Designing a minibinder against ForF

The target is the ForF protein from Sulfurihydrogenibium, or possibly one domain of it: MELKEKLQKVQEKLENANINPDIDLEFFFFDENSNPLTKPYILVKYYPTETDVRESKIELSQSLLNEDVDNIVGFITFQIENFESEIDSVEFGGE

The starting minibinder is: SAEEARLAAQRAIDGIRELRGKVTDPTKKELLARLEREVIAGTFKPQSPFVKEVRAAFRGEYRDEFDRLWPLLNDAKNKRKAQ

Computed backbone of the complex, before any changes:
């Protein structure tokens, strides 16, 4: 599978994933000519309260990009959940 | 199945209308009206620019109500996709 097609499928799956409503995802996969970026990444924005935003960058390494689409999506989803859990622990006194 | 998709959509629509009945801000009421149209049309996307605007609008007042609505919206989306 070409990298462009793989990244398009990863983005589509994440755009439709049932993720916490207080998490916004921004995808930095392609340049303005629809060519894959050298270092594709996702910016994760978590809003634990109305006025707070916390951001994390999930970079897609070359070794990760060699995985199939479902494994890449699973890794990203896991990183998002870890980020959310880490912020909740710090902000709200542990779990 | 088509029946599961219809029922899931109706539950989401009912939830949207219930929240809209509590909201007094006309701008937030209009966001919910458009959200309902997206559920009916099958065009709801959780990470679209519009839905991000809706989620931002409900991160303060009515956050708990919107958080309860969220799984209904996604169920409607998922059941329709399974068609």
């Amino acid at each position: 599978m070409e990298l462009k097609e793989k990244l398009q499928k990863v983005q589509e799956k994440l755009e439709n994933a049932n993720i916490n409503p207080d998490i916004d995802l921004e995808f930095f996969f392609f340049d303005e000519n629809s060519n894959p970026l050298t270092k594709p990444y996702i910016l994760v924005k978590y809003y634990p309260t109305e006025t707070d935003v916390r951001e994390s960058k999930i970079e897609l390494s070359q070794s990760l990009l060699n995985e199939d689409v479902d494994n890449i999506v699973g890794f990203i989803t896991f990183q998002i959940e870890n980020f959310e859990s880490e912020i909740d622990s710090v902000e709200f006194g542990g779990e | 199945s088509a029946e599961e998709a219809r029922l899931a959509a109706q539950r989401a629509i009912d939830g949207i209308r219930e929240l809209r009945g509590k909201v007094t801000d006309p701008t937030k009421k209009e966001l919910l009206a458009r959200l309902e149209r997206e559920v009916i049309a099958g065009t709801f996307k959780p990470q679209s620019p519009f839905v991000k605007e809706v989620r931002a609008a409900f991160r303060g007042e009515y956050r708990d109500e919107f958080d309860r609505l969220w799984p209904l919206l996604n169920d409607a989306k998922n059941k329709r996709k399974a068609q």

Nothing here has been assayed, and every structure and effect on binding is a model's prediction.

What do the substitutions N74->Q and K77->Q do to the starting design, our first template? The binder's N74 rests against target N18, and its K77 hydrogen-bonds to the backbone of target N16. The pair is expected to hurt, so the template stays. Q74 adds a hydrogen bond to the target's I19 backbone and Q77 bonds to N16, so the contacts offer no clear explanation.

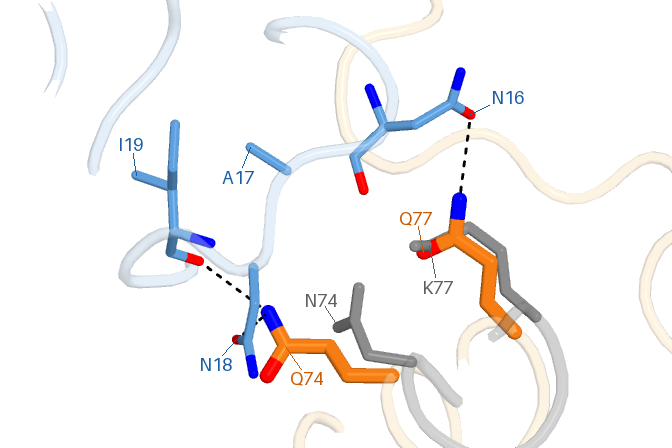
N74->Q and K77->Q beside target N16, N18 and I19, with old side chains in gray, new ones in orange and target residues in blue. These views use one predicted model apiece and draw its polar contacts as dashes; some don't hold up in repeat predictions, and the text doesn't count them.

How about R55->Y, N74->R and K77->R? Besides revisiting those two positions, this removes an arginine in the binder's third helix that salt-bridges target D24 and hydrogen-bonds to the backbone of P21 and I23. It is expected to hurt badly, and no reliable complex emerges. Tyrosine cannot replace that positive charge, though the new arginines may share the blame.

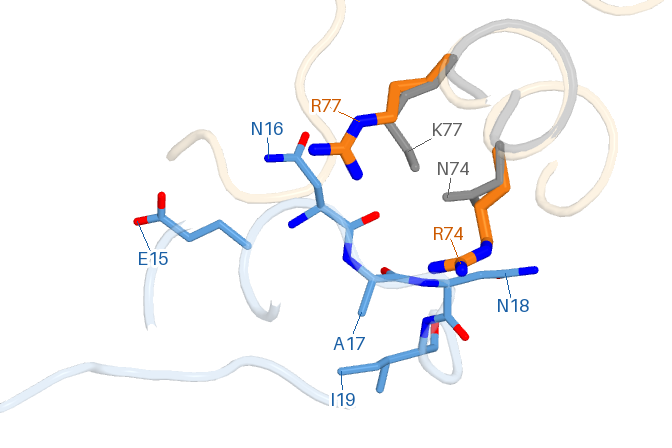
N74->R and K77->R, laid onto the template's pose near target N16, N18 and I19.

What follows from Q47->P, K52->P and R59->D? The binder's loop residue Q47 bonds to the backbone of target I23 and L25, K52 bonds to that of L25, and R59 pairs with target D22 and D24. The trio is expected to hurt severely, leaving the binder's placement uncertain. Proline cannot donate hydrogen bonds and may distort the helix, while aspartate would probably repel the target's acids.

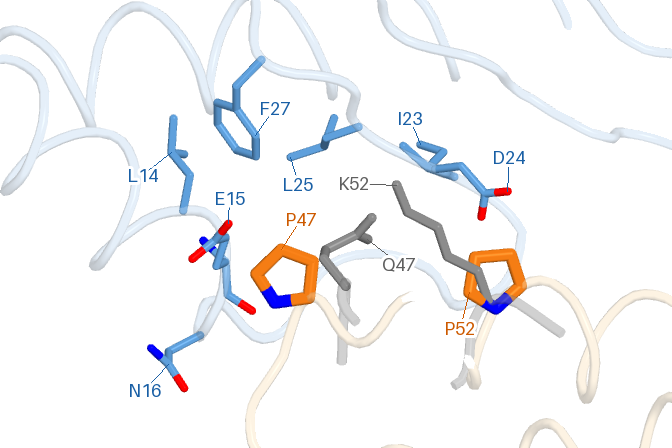
Q47->P and K52->P, overlaid on the template's pose near target E15, I23, D24 and L25.

Where do Q47->L and D67->G lead? Along with its hydrogen bonds, Q47 packs against target E15, D24 and L25, while the binder's D67 sits near the like-charged target D22. These are expected to hurt a great deal. L47 touches target E15, L25 and F27 but makes no hydrogen bonds, and G67 has no lasting contact. Leucine may leave the edge of the target's strand unsatisfied, and glycine may loosen the binder's fourth helix.

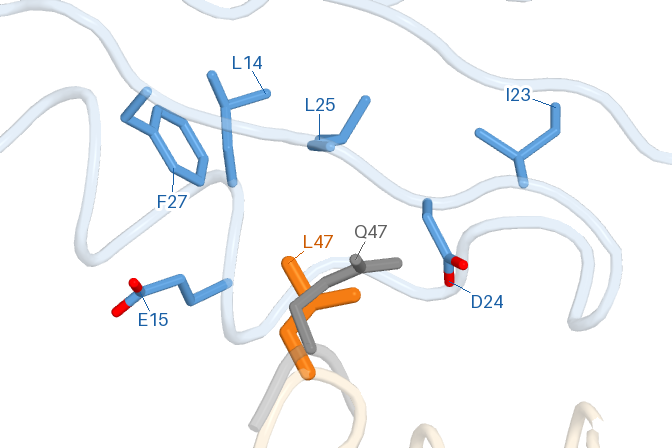
Q47->L among target E15, I23, D24, L25 and F27.

What happens with G60->K and W70->T? The binder's G60 only grazes target E50, whereas W70 lies against target P21 and bonds to the I19 backbone. This round is expected to hurt. K60 remains peripheral, and T70 still touches P21 but drops the hydrogen bond. The binder's R55 and R59 also lose their bonds to the target backbone, so despite new contacts elsewhere, the smaller side chain may let the interface shift.

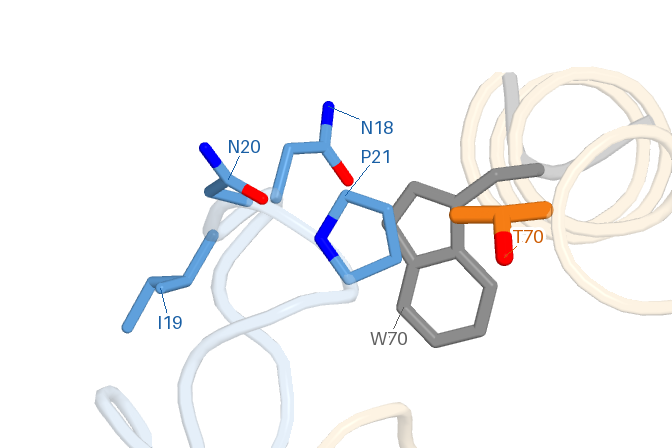
W70->T beside target I19, N20 and P21.

What about R59->E with K77->Q? R59 bridges to target D22 and D24, bonds to the P21 backbone and leans on target Y47, while K77 reaches the backbone of N16. The combination is expected to hurt greatly, with no dependable binding arrangement. Placing glutamate beside the target's aspartates is the likeliest cause, although K77->Q also appeared in the unfavorable first round.

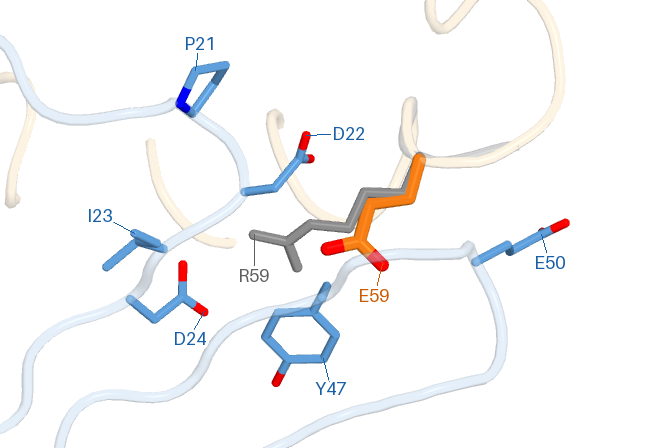
R59->E, set onto the template's pose near target P21, D22, D24 and Y47.

How do K45->Q and R63->N fare? The binder's K45 just brushes target N16, and R63 pairs with target D22 while bonding to the backbone of target Y47 and P48. They are expected to hurt substantially, and the model cannot settle on a complex. Short, neutral asparagine probably cannot link those target loops as arginine does.

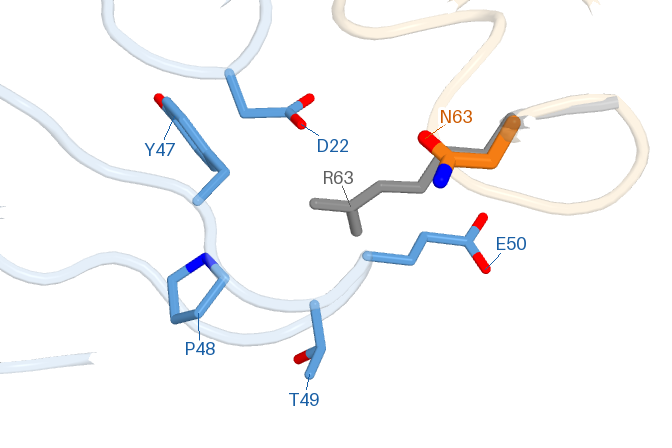
R63->N, superimposed on the template's pose near target D22, Y47 and P48.

What comes of K45->R, K52->D and R59->K? K45 lies at the fringe by target N16, K52 rests on target D24, and R59 pairs with D22 and D24. Together they are expected to hurt badly, yielding no trustworthy placement. Aspartate at binder position 52 would face another acid, and lysine at 59 keeps the charge but lacks arginine's broad hydrogen-bonding group. Either could matter.

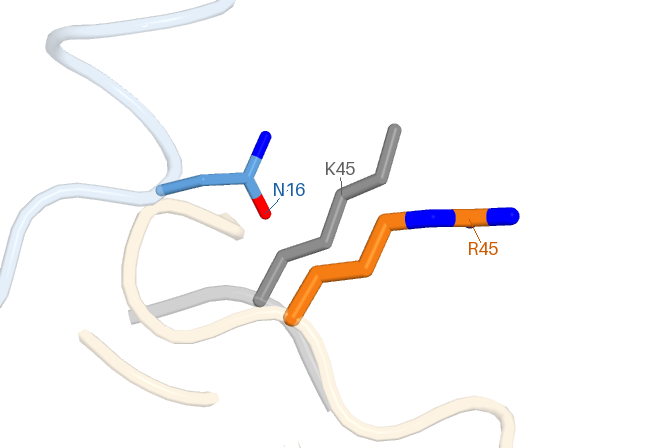
K45->R, laid onto the template's pose beside target N16.

What is the effect of D67->R and K77->F? D67 faces the negative charge of target D22, and K77 bonds to the N16 backbone. The pair is expected to hurt. R67 does form a salt bridge with D22 and a hydrogen bond to target N20, but F77 merely rests on N16, and the binder's Q47 loses its bond to target I23. Those lost hydrogen bonds may outweigh the better charge match.

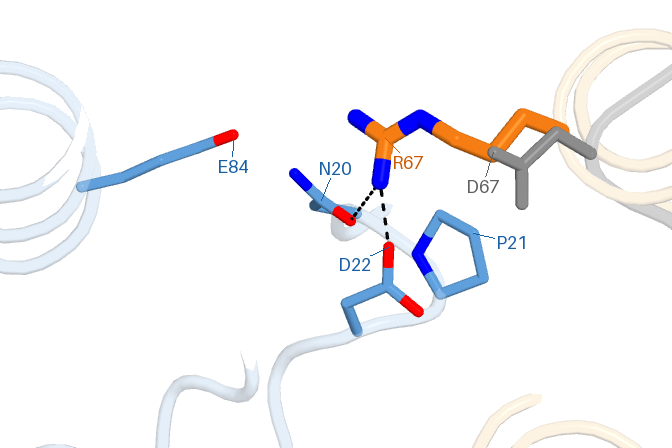
D67->R near target N20, P21, D22 and E84.

And K52->L with K77->L? These lysines hydrogen-bond to the backbone of target L25 and N16, respectively. Replacing both is expected to hurt heavily, and the predicted complex becomes unreliable. Leucine side chains can make neither bond, and losing positive charge probably suits this acidic surface poorly.

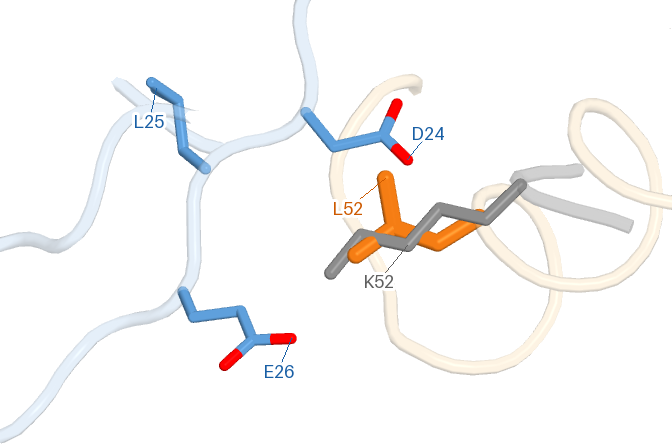
K52->L beside target D24, L25 and E26.

What do K52->G, R59->G and F66->Y bring? K52 and R59 both engage target D24, while the binder's F66 only skims target P21. The set is expected to hurt severely, with no convincing fit to the target. The glycines remove charged contacts and may weaken the third helix, which obscures any effect of the tyrosine.

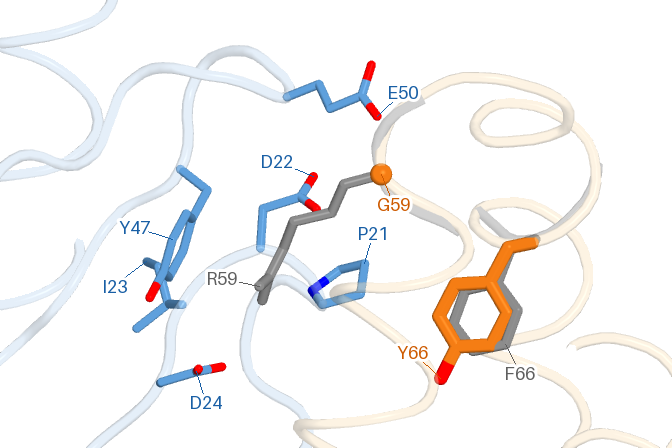
R59->G and F66->Y, overlaid on the template's pose near target P21, D22, D24 and Y47.

How does the template respond to Q47->Y, R55->H and N74->M? Q47 and R55 both bond to the backbone of target I23, R55 also pairs with D24, and N74 touches N18. This is expected to hurt a lot, and the binder's position is left unresolved. Tyrosine may be too bulky for glutamine's place, and histidine is shorter than arginine and mostly uncharged.

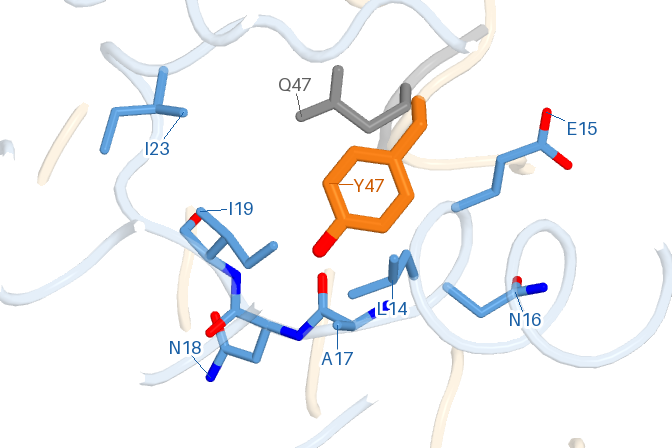
Q47->Y, set onto the template's pose near target E15, I19 and I23.

What of R59->A and D67->I? Both old residues lie by target D22, which attracts the arginine and repels the aspartate. The pair is expected to hurt greatly, again without a credible complex. Removing the repulsion apparently cannot make up for losing R59, although isoleucine may bring problems of its own.

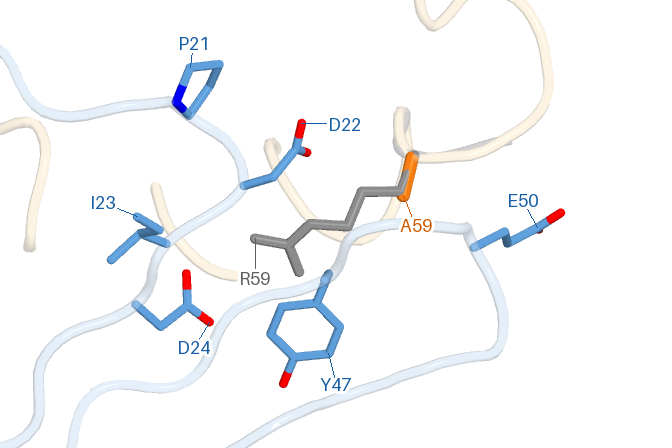
R59->A, superimposed on the template's pose near target P21, D22, D24 and Y47.

What happens when F66->I accompanies D67->R? F66 makes only glancing contact with target P21, and D67 is the acid next to target D22. This round is expected to help, and both substitutions enter the template. I66 has no steady target contact, while R67 salt-bridges D22, which the binder's R59 releases. Some backbone hydrogen bonds go, but binder W70 gains a bond to target N18. Turning repulsion into attraction plausibly contributes, yet D67->R lost ground alongside K77->F, so its partner matters.

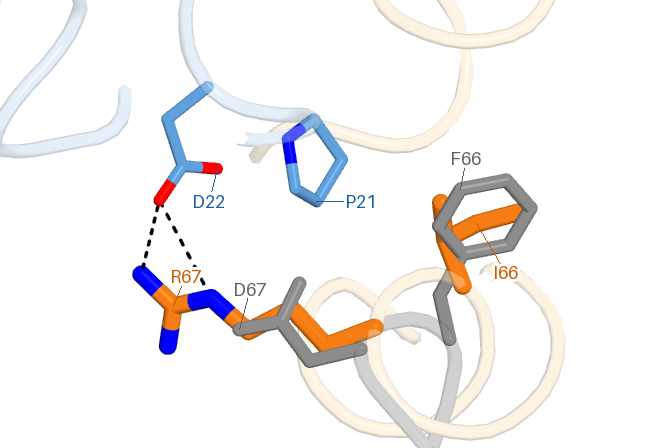
D67->R and F66->I near target P21 and D22.

What do V51->T and N78->H do to this new template? Neither position, in the binder's third and fourth helices respectively, touches the target consistently. They are expected to help, and both are carried forward. The new side chains also make no steady contact, but binder K52 gains a salt bridge with target E26, K77 switches from the backbone of N16 to its side chain, and W70 loses its hydrogen bonds. Any benefit is probably indirect, and the contacts do not establish its source.

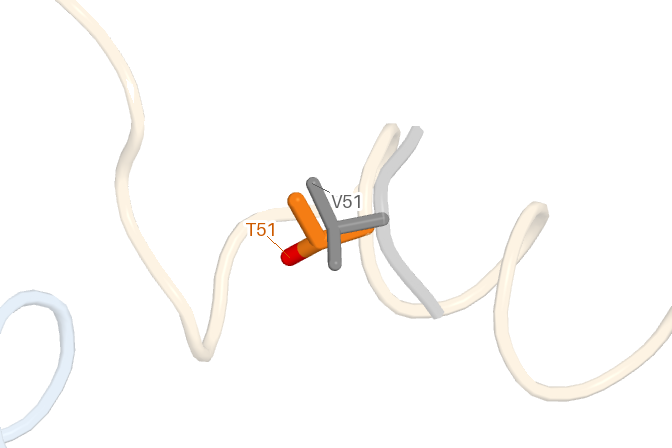
V51->T, with no target residue close enough to be drawn.

How about K45->D and R67->N? In the current template, K45 forms salt bridges with E12 and E15 on a target helix, and R67 pairs with target D22. The substitutions are expected to hurt badly, and no well-defined complex is found. Both remove a positive charge facing target acids, and aspartate probably adds repulsion.

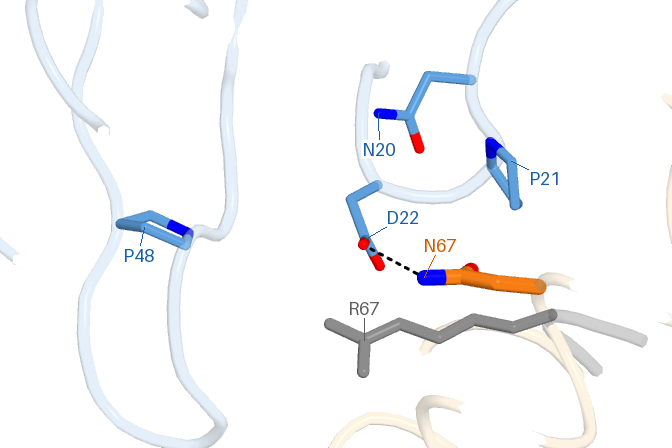
R67->N near target N20, P21, D22 and P48.

What do K22->L, T43->E and P71->D change? They sit in the binder's first helix, a loop and the fourth helix, all without steady target contact. The set is expected to hurt and is not kept. The new residues stay clear of the target too, but binder K45 loses its salt bridge to target E12, and K52 its bridge to E26. A more negative binder may be less attracted to this surface.

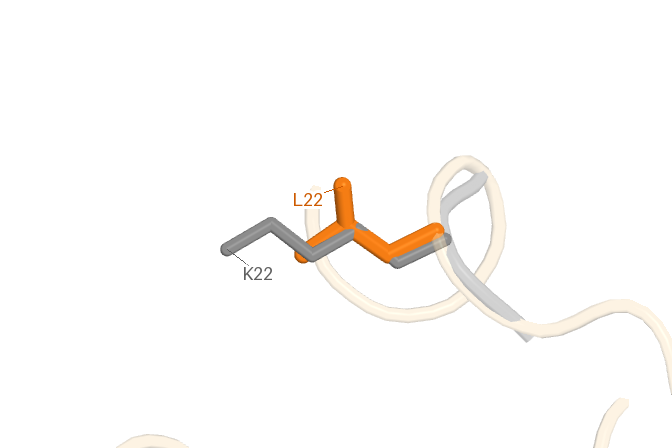
K22->L, with no target residue near enough to show.

What if K22->L and P71->D come with K52->R instead? The first two positions are away from the target, while K52 rests on target D24 and pairs with E26. This version is expected to help, and all three substitutions join the template. R52 packs against D24 and E26 and hydrogen-bonds to the L25 backbone, while L22 and D71 make no lasting contact. The contrast with the previous round suggests that arginine suits this strand, that T43->E was costly, or both.

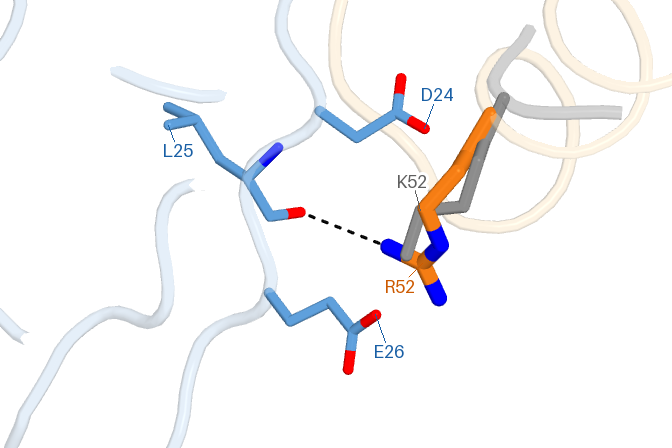
K52->R against target D24, L25 and E26.

What results from K45->F and Q47->A? K45 pairs with target E12 and E15, while Q47 nestles among E15, I19, D24 and L25 and bonds to the backbone of E15, I23 and L25. The pair is expected to hurt considerably, so the template stands. F45 touches target E15 and N16, A47 touches only E15, and binder R52 loses its hold on the strand. Despite new contacts from R55 and R63, the loop's polar anchors appear hard to replace.

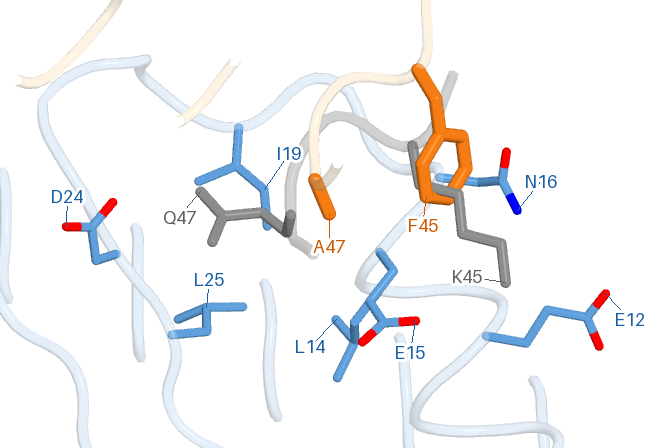
Q47->A and K45->F near target E12, E15, N16, D24 and L25.

The best design overall carries K22->L, V51->T, K52->R, F66->I, D67->R, P71->D and N78->H. It has a confidently modelled interface, and its predicted binding is far better than that of the start.

Its sequence is: SAEEARLAAQRAIDGIRELRGLVTDPTKKELLARLEREVIAGTFKPQSPFTREVRAAFRGEYRDEIRRLWDLLNDAKHKRKAQ

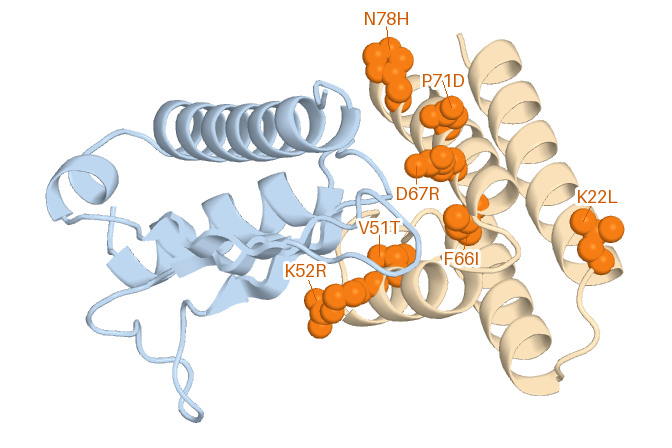
The whole final complex, with the target in pale blue, the binder in pale orange and side chains that differ from the start as orange spheres.

For this target, the predictions favor long, positively charged side chains that meet its acids and hydrogen-bond to its exposed backbone. On the binder, that means K45 facing target E12 and E15, R52 along target D24, L25 and E26, R55 and R59 at D24, and R63 and R67 at D22. They also favor glutamine at binder position 47 to satisfy the backbone of target I23 and L25, tryptophan at 70 against target P21, and the polar N74 and K77 beside target N18 and N16.

The predictions disfavor acids facing this patch, glycine or proline at the contact positions, and hydrophobic replacements for the polar anchors. Every round that replaced binder Q47, R55, R59 or R63 is expected to hurt greatly, although substitutions always came in groups, so each residue's individual importance remains an inference.